The target is a UPF0033 domain-containing protein from unclassified Candidatus Rokubacteria.

Target sequence, possibly one domain of the protein: MVSAAHRTLDCRDRLCPGPVVEVSKAMRTLGLNEVLEVLATDPGFVPDIQAFSKRTGHALLAVESLDDGFRALIRRGQ

Starting nanobody (VHH), numbered sequentially along the chain: QVQLQESGGGLVQAGGSLRLSCAASGNDDDLYLMGWYRQAPGKEREFVAAILWDGGAVYADSVKGRFTISRDNAKNTVYLQMNSLKPEDTAVYYCASIFFDYWGQGTQVTVSS

Every structure and outcome described here is a computed prediction, not an experimental result.

## Variant 1: Ile98Tyr

The binder with Ile98Tyr is predicted to fall far short of the starting design, our first reference. Ile98, in the binder's CDR3, rests against target Val21. With tyrosine there, the binder cannot be placed reliably on the target, so there are no new contacts to read. A long aromatic side chain may simply not fit where the compact isoleucine sits. We keep Ile98.

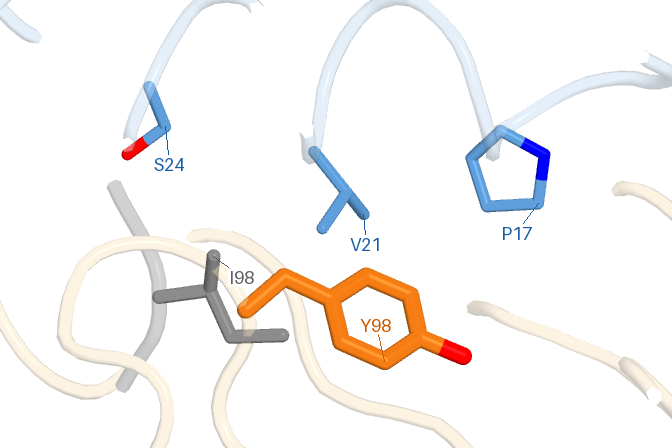
Ile98Tyr beside target Pro17, Val21 and Ser24, with the old side chain in gray, the new one in orange and target residues in blue. Throughout, dashed lines are the polar contacts of just the one model drawn; the description keeps to bonds found in a majority of the models.

## Variant 2: Phe99Gln

The Phe99Gln variant's predicted affinity sinks far below that of the reference. Phe99, also in CDR3, lies against Val20, Ala51, Phe52, Arg55 and Thr56 of the target, bridging two helical stretches. The glutamine variant has no dependable binding geometry. A flexible, polar amide is presumably a poor substitute for a flat ring among so many nonpolar groups, and the reference stands.

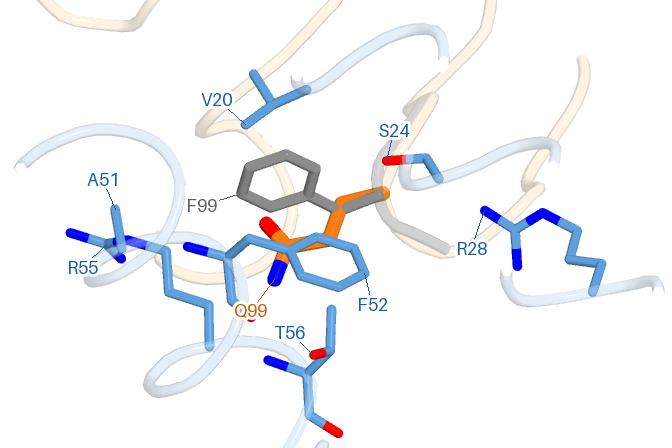
Phe99Gln laid onto the earlier design's pose, near target residues including Val20, Ala51, Phe52 and Arg55.

## Variant 3: Leu52Tyr and Tyr102Arg

Leu52Tyr with Tyr102Arg is likely a large improvement in predicted binding. In CDR2, Leu52 touches target Pro17 and Asp48; Tyr52 gives up Pro17 but stays against Asp48 and hydrogen-bonds to it. In CDR3, Tyr102 has no consistent partner, while Arg102 sits near target Arg28, a normally unfavorable pairing of like charges.

Other contacts shift too. Binder Asp29 reaches target Arg55, and Ile98 gains a backbone hydrogen bond with target Ser24. Framework Phe47 trades target Val21 for Pro17, and binder Leu33 loses both. The bond to Asp48 is a plausible source of the gain, but we cannot credit either mutation alone. Both enter the new reference.

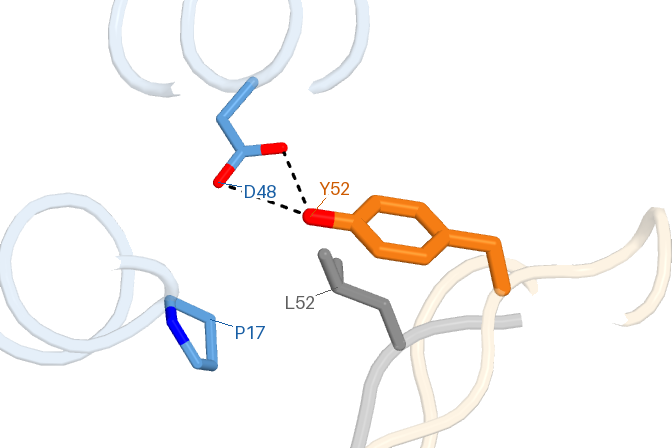
Leu52Tyr with target Pro17 and Asp48.

## Variant 4: Phe99Gly and Arg102Trp

With Phe99Gly and Arg102Trp, the binder's modelled grip on the target loosens sharply, and no trustworthy pose emerges. Glycine removes the ring that meets target Val20, Ala51, Phe52 and Arg55, and makes the backbone more flexible. Tryptophan replaces the positive charge near target Arg28 with a bulky ring. Given variant 2, losing Phe99 could be explanation enough, though the effects are not separated. Neither mutation is kept.

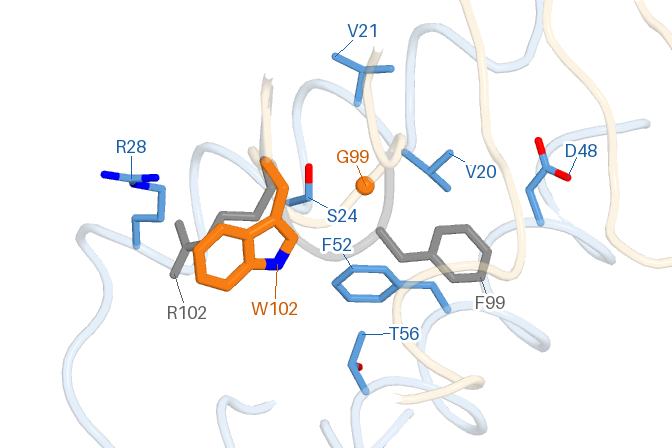
Phe99Gly and Arg102Trp laid onto the earlier design's pose, with target residues including Val20, Arg28 and Phe52.

## Variant 5: Ile98Val and Arg102Gln

Against the reference, the computed binding outcome for Ile98Val with Arg102Gln is a loss. Val98 preserves both the contact with target Val21 and the backbone hydrogen bond with Ser24. Gln102 only grazes target Arg28 and no longer brings a like charge to it. We might expect that to help, so the contacts do not explain the result, and either mutation could be responsible. Ile98 and Arg102 stay.

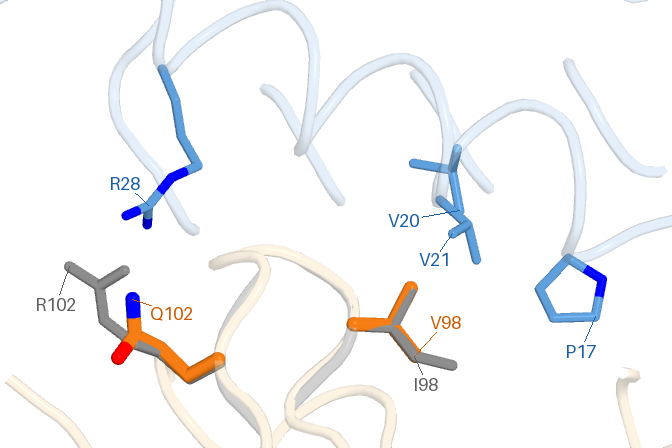
Ile98Val and Arg102Gln with target Pro17, Val20, Val21 and Arg28.

## Variant 6: Phe99Trp

The binder with Phe99Trp is predicted to underperform the reference by a wide margin. Tryptophan is aromatic, like the phenylalanine nestled against target Val20, Ala51, Phe52 and Arg55, yet this variant finds no convincing position on the target. Aromatic character alone appears insufficient, perhaps because the larger double ring is the wrong shape for the space. Phe99 remains.

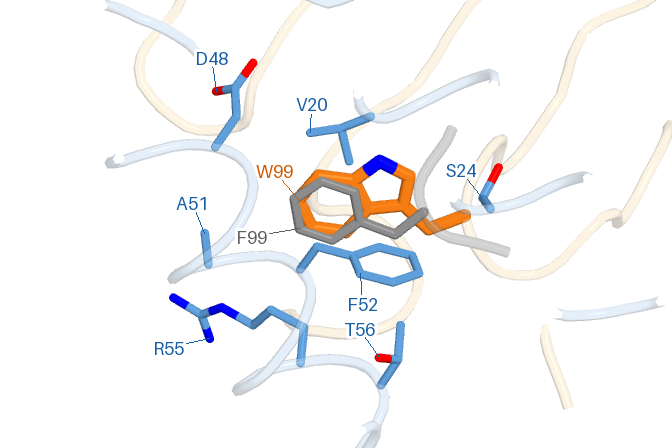
Phe99Trp among target residues including Val20, Ala51, Phe52 and Arg55.

## Variant 7: Val58Leu

Val58Leu is expected to be an improvement. Val58, in CDR2, only brushes Cys16 and Pro17 in a loop of the target, whereas Leu58 makes firm contact with Cys16. Leucine is also hydrophobic but extends one carbon farther, which probably lets it close a small gap to this nonpolar patch. This variant becomes the reference.

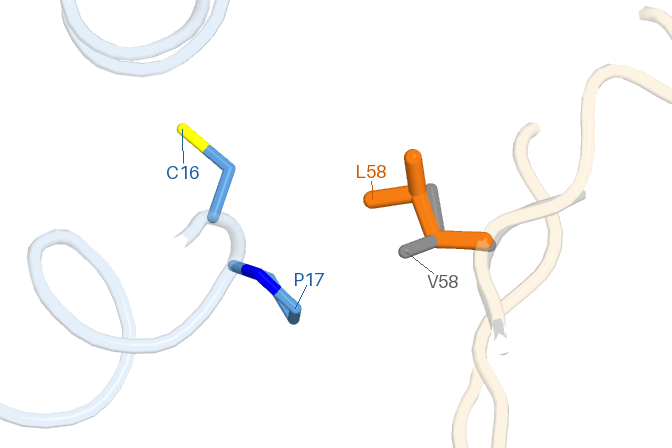
Val58Leu with target Cys16 and Pro17.

## Variant 8: Ala57Thr

The Ala57Thr variant's predicted affinity stays about level with the reference. Neither alanine nor threonine at this CDR2 position makes lasting contact with the target, even though neighboring Leu58 does. The added hydroxyl and methyl groups seem to have nothing to engage: being next to a contact in sequence does not put a residue in the interface. We retain Ala57.

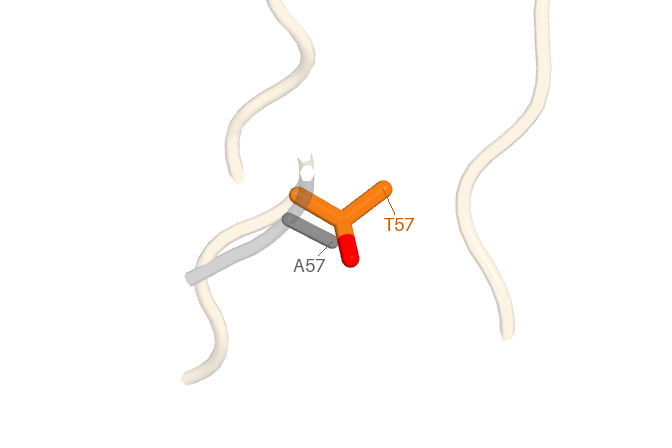
Ala57Thr, with no target residue close enough to be drawn.

## Variant 9: Phe99Leu

Phe99Leu is likely a major setback for modelled binding. The reference holds its ring against target Val20, Ala51, Phe52 and Arg55, but the placement of the leucine variant is uncertain. Since leucine is strongly hydrophobic too, the inference is that this site also depends on the size and flat face of phenylalanine. The mutation is dropped.

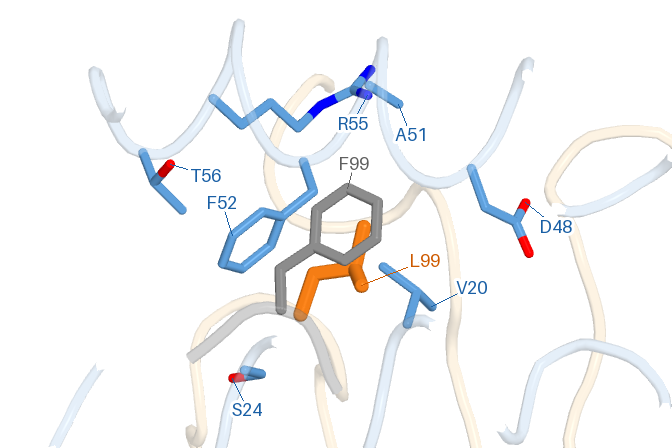
Phe99Leu near target residues including Val20, Ala51, Phe52 and Arg55.

## Variant 10: Tyr52Ser and Phe99Ile

The predicted grip of the variant with Tyr52Ser and Phe99Ile loosens greatly, leaving no reliable complex to inspect. Serine keeps a hydroxyl but is probably too short to reach target Asp48 as Tyr52 does. Isoleucine puts a branched chain where a ring meets target Phe52 and its neighbors. Either change could do harm, and we cannot divide the loss between them. The reference is unchanged.

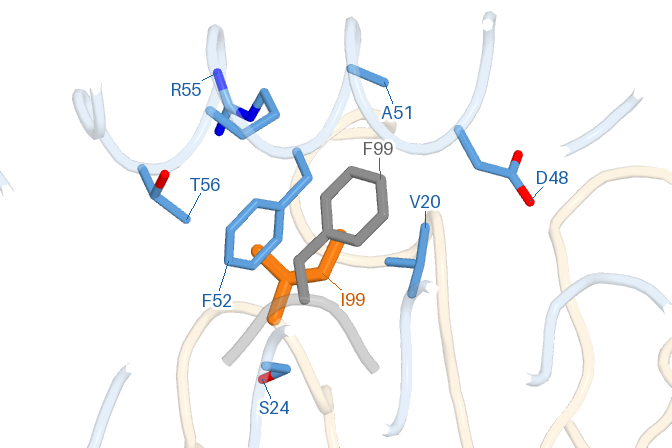
Phe99Ile with target residues including Val20, Asp48, Phe52 and Arg55.

## Variant 11: Tyr32Phe

Compared with the reference, the computed binding outcome for Tyr32Phe is a wash. Tyr32, in CDR1, leans on target Ala51 and Arg55, and Phe32 does the same. The two side chains differ only by a hydroxyl, so that group appears to add little here while the ring supplies the contact. Tyr32 is carried forward.

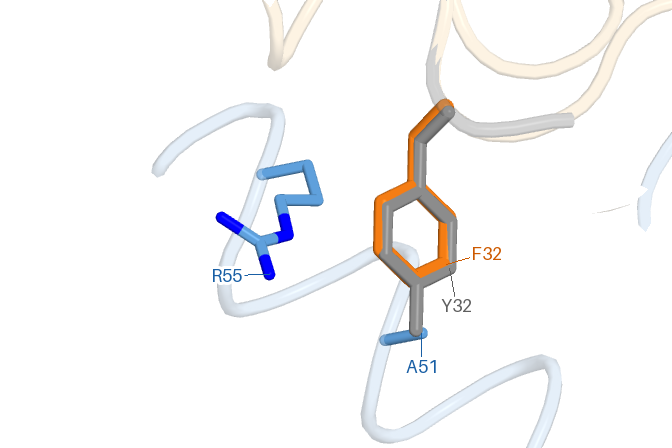
Tyr32Phe with target Ala51 and Arg55.

## Variant 12: Phe99Thr

The binder with Phe99Thr is expected to bind far more weakly than the reference. No well-defined pose replaces the one in which Phe99 meets target Val20, Ala51, Phe52 and Arg55. Threonine is short and partly polar, so it probably cannot cover that surface. This agrees with the other substitutions at the position, and we keep phenylalanine.

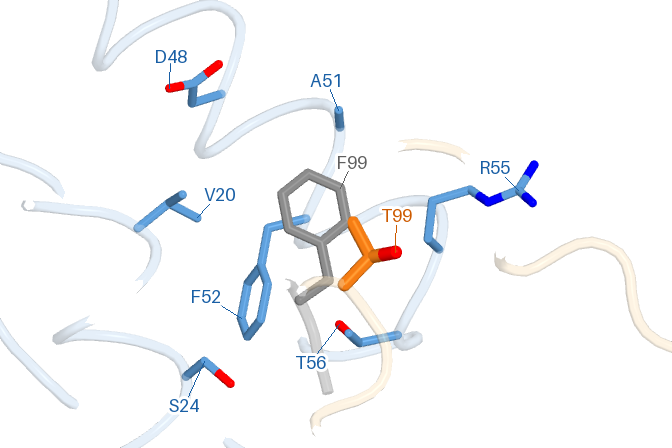
Phe99Thr among target residues including Val20, Ala51, Phe52 and Thr56.

## Variant 13: Asp101Tyr

The Asp101Tyr variant's predicted affinity rises above that of the reference. Before the mutation, Asp101 in CDR3 touches target Ser24, Lys25 and Arg28 and forms a salt bridge with Arg28. Tyr101 forfeits the salt bridge, keeps those neighbors and reaches target Val21 as well.

An acidic residue looks like the natural partner for this basic patch. However, lysine and arginine have long hydrocarbon stems, and a ring lying along them and against a valine may be worth more than the charge pair. Tyr101 joins the reference.

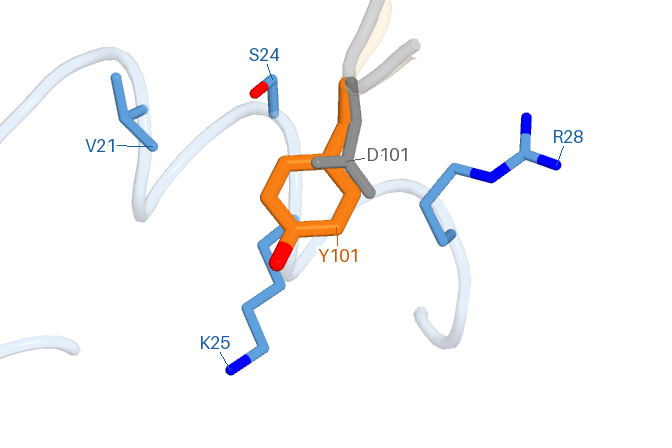
Asp101Tyr with target Val21, Ser24, Lys25 and Arg28.

## Variant 14: Leu58Ala

The modelled grip of the Leu58Ala variant on the target loosens. In the current reference, Leu58 sits against both Cys16 and Pro17 of the target, while Ala58 holds no stable contact. Binder Ala50 picks up a contact with Pro17, apparently without making up the difference. Together with variant 7, this suggests that position 58 needs enough length to reach the target loop. Leu58 stays.

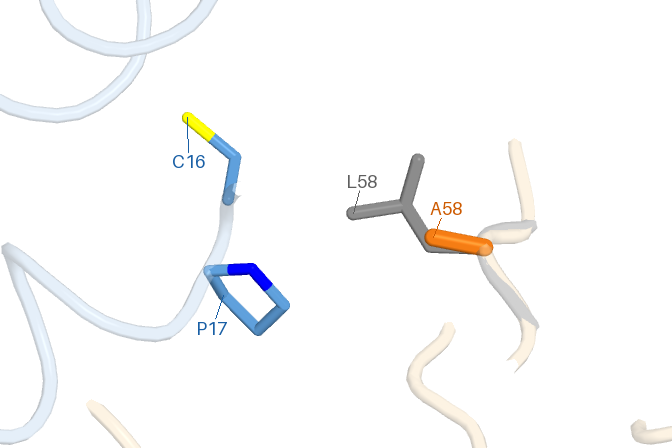
Leu58Ala with target Cys16 and Pro17.

## Variant 15: Tyr101Phe

For Tyr101Phe, the predicted binding outcome relative to the reference is neither a gain nor a loss. Phe101 covers the same target residues as tyrosine: Val21, Ser24, Lys25 and Arg28. The hydroxyl therefore seems dispensable, which supports ring packing as the reason for the gain in variant 13. The reference keeps Tyr101.

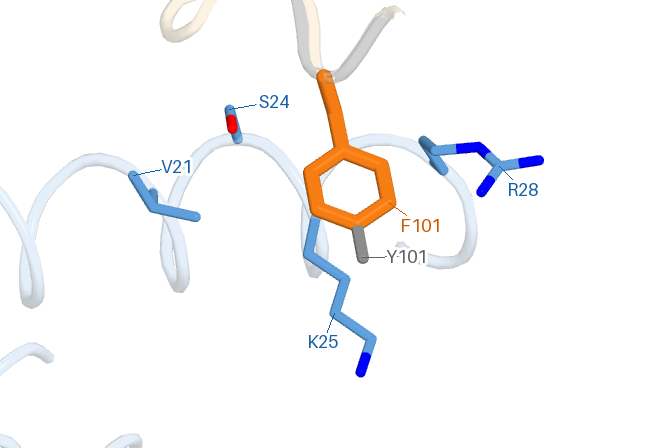
Tyr101Phe with target Val21, Ser24, Lys25 and Arg28.

## Variant 16: Tyr52Phe and Ile98Val

The binder with Tyr52Phe and Ile98Val is predicted to underperform the reference severely. Phe52 loses the hydrogen bond to target Asp48 and scarcely meets that residue. Val98 keeps target Val21 and the backbone hydrogen bond with Ser24, but lacks the contact with Pro17 that Ile98 makes in this reference. Binder Leu58 also loses Pro17.

The missing hydroxyl is a reasonable suspect. Still, Ile98Val also appears in the loss of variant 5 and is never tested alone, so both mutations may contribute. Neither is adopted.

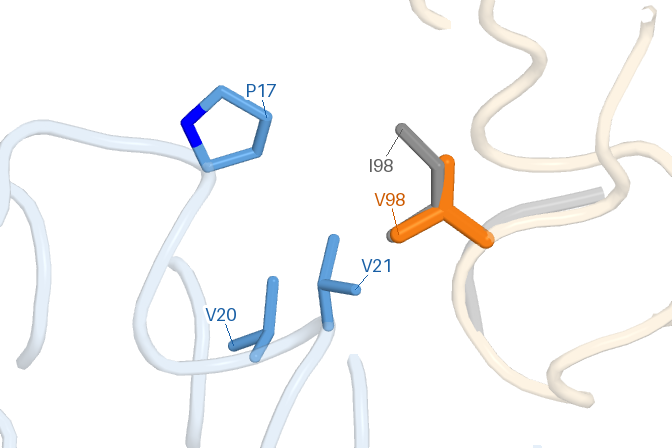
Ile98Val with target Pro17, Val20 and Val21.

## What the target wants from a binder

The best design overall is variant 13, which carries Leu52Tyr, Val58Leu, Asp101Tyr and Tyr102Arg. It is predicted to bind far better than the starting nanobody, and its interface is modelled with confidence.

Final sequence: QVQLQESGGGLVQAGGSLRLSCAASGNDDDLYLMGWYRQAPGKEREFVAAIYWDGGALYADSVKGRFTISRDNAKNTVYLQMNSLKPEDTAVYYCASIFFYRWGQGTQVTVSS

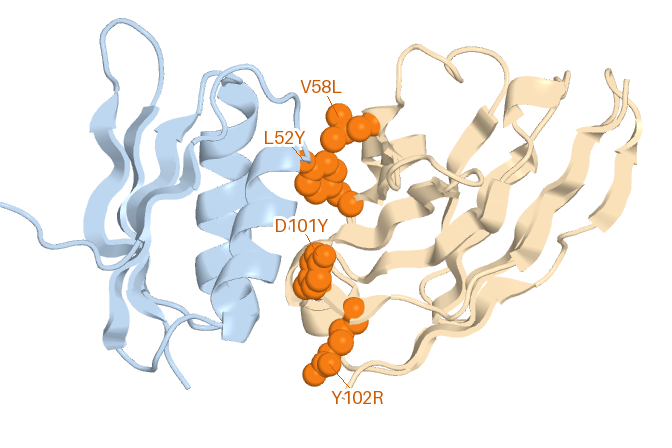
The whole final complex, with the target in pale blue, the binder in pale orange and the side chains that differ from the start as orange spheres.

Above all, the predictions favor phenylalanine at binder position 99, set against target Val20, Ala51, Phe52 and Arg55. Glutamine, tryptophan, leucine and threonine each fare far worse alone, as do glycine and isoleucine in paired mutations. Elsewhere in CDR3, they favor isoleucine at 98, against target Pro17 and Val21, and either tyrosine or phenylalanine at 101, along the target helix from Val21 to Arg28.

In CDR2, the predictions favor a hydrophobic side chain with leucine's reach at 58, toward target Cys16 and Pro17. They also point to tyrosine at 52, hydrogen-bonded to target Asp48, although that evidence comes only from paired mutations. Arg102 accompanies it despite the like charge of target Arg28, and its own contribution is unresolved. Around these positions, binder Asp29 forms a salt bridge with target Arg55, binder Phe47 and Phe100 meet target Pro17 and Thr56 respectively, and either tyrosine or phenylalanine serves at 32.

The changes to avoid, on these predictions, are replacing Phe99, enlarging Ile98 to tyrosine, shortening Leu58 and, less certainly, removing the Tyr52 hydroxyl or trimming Ile98 to valine.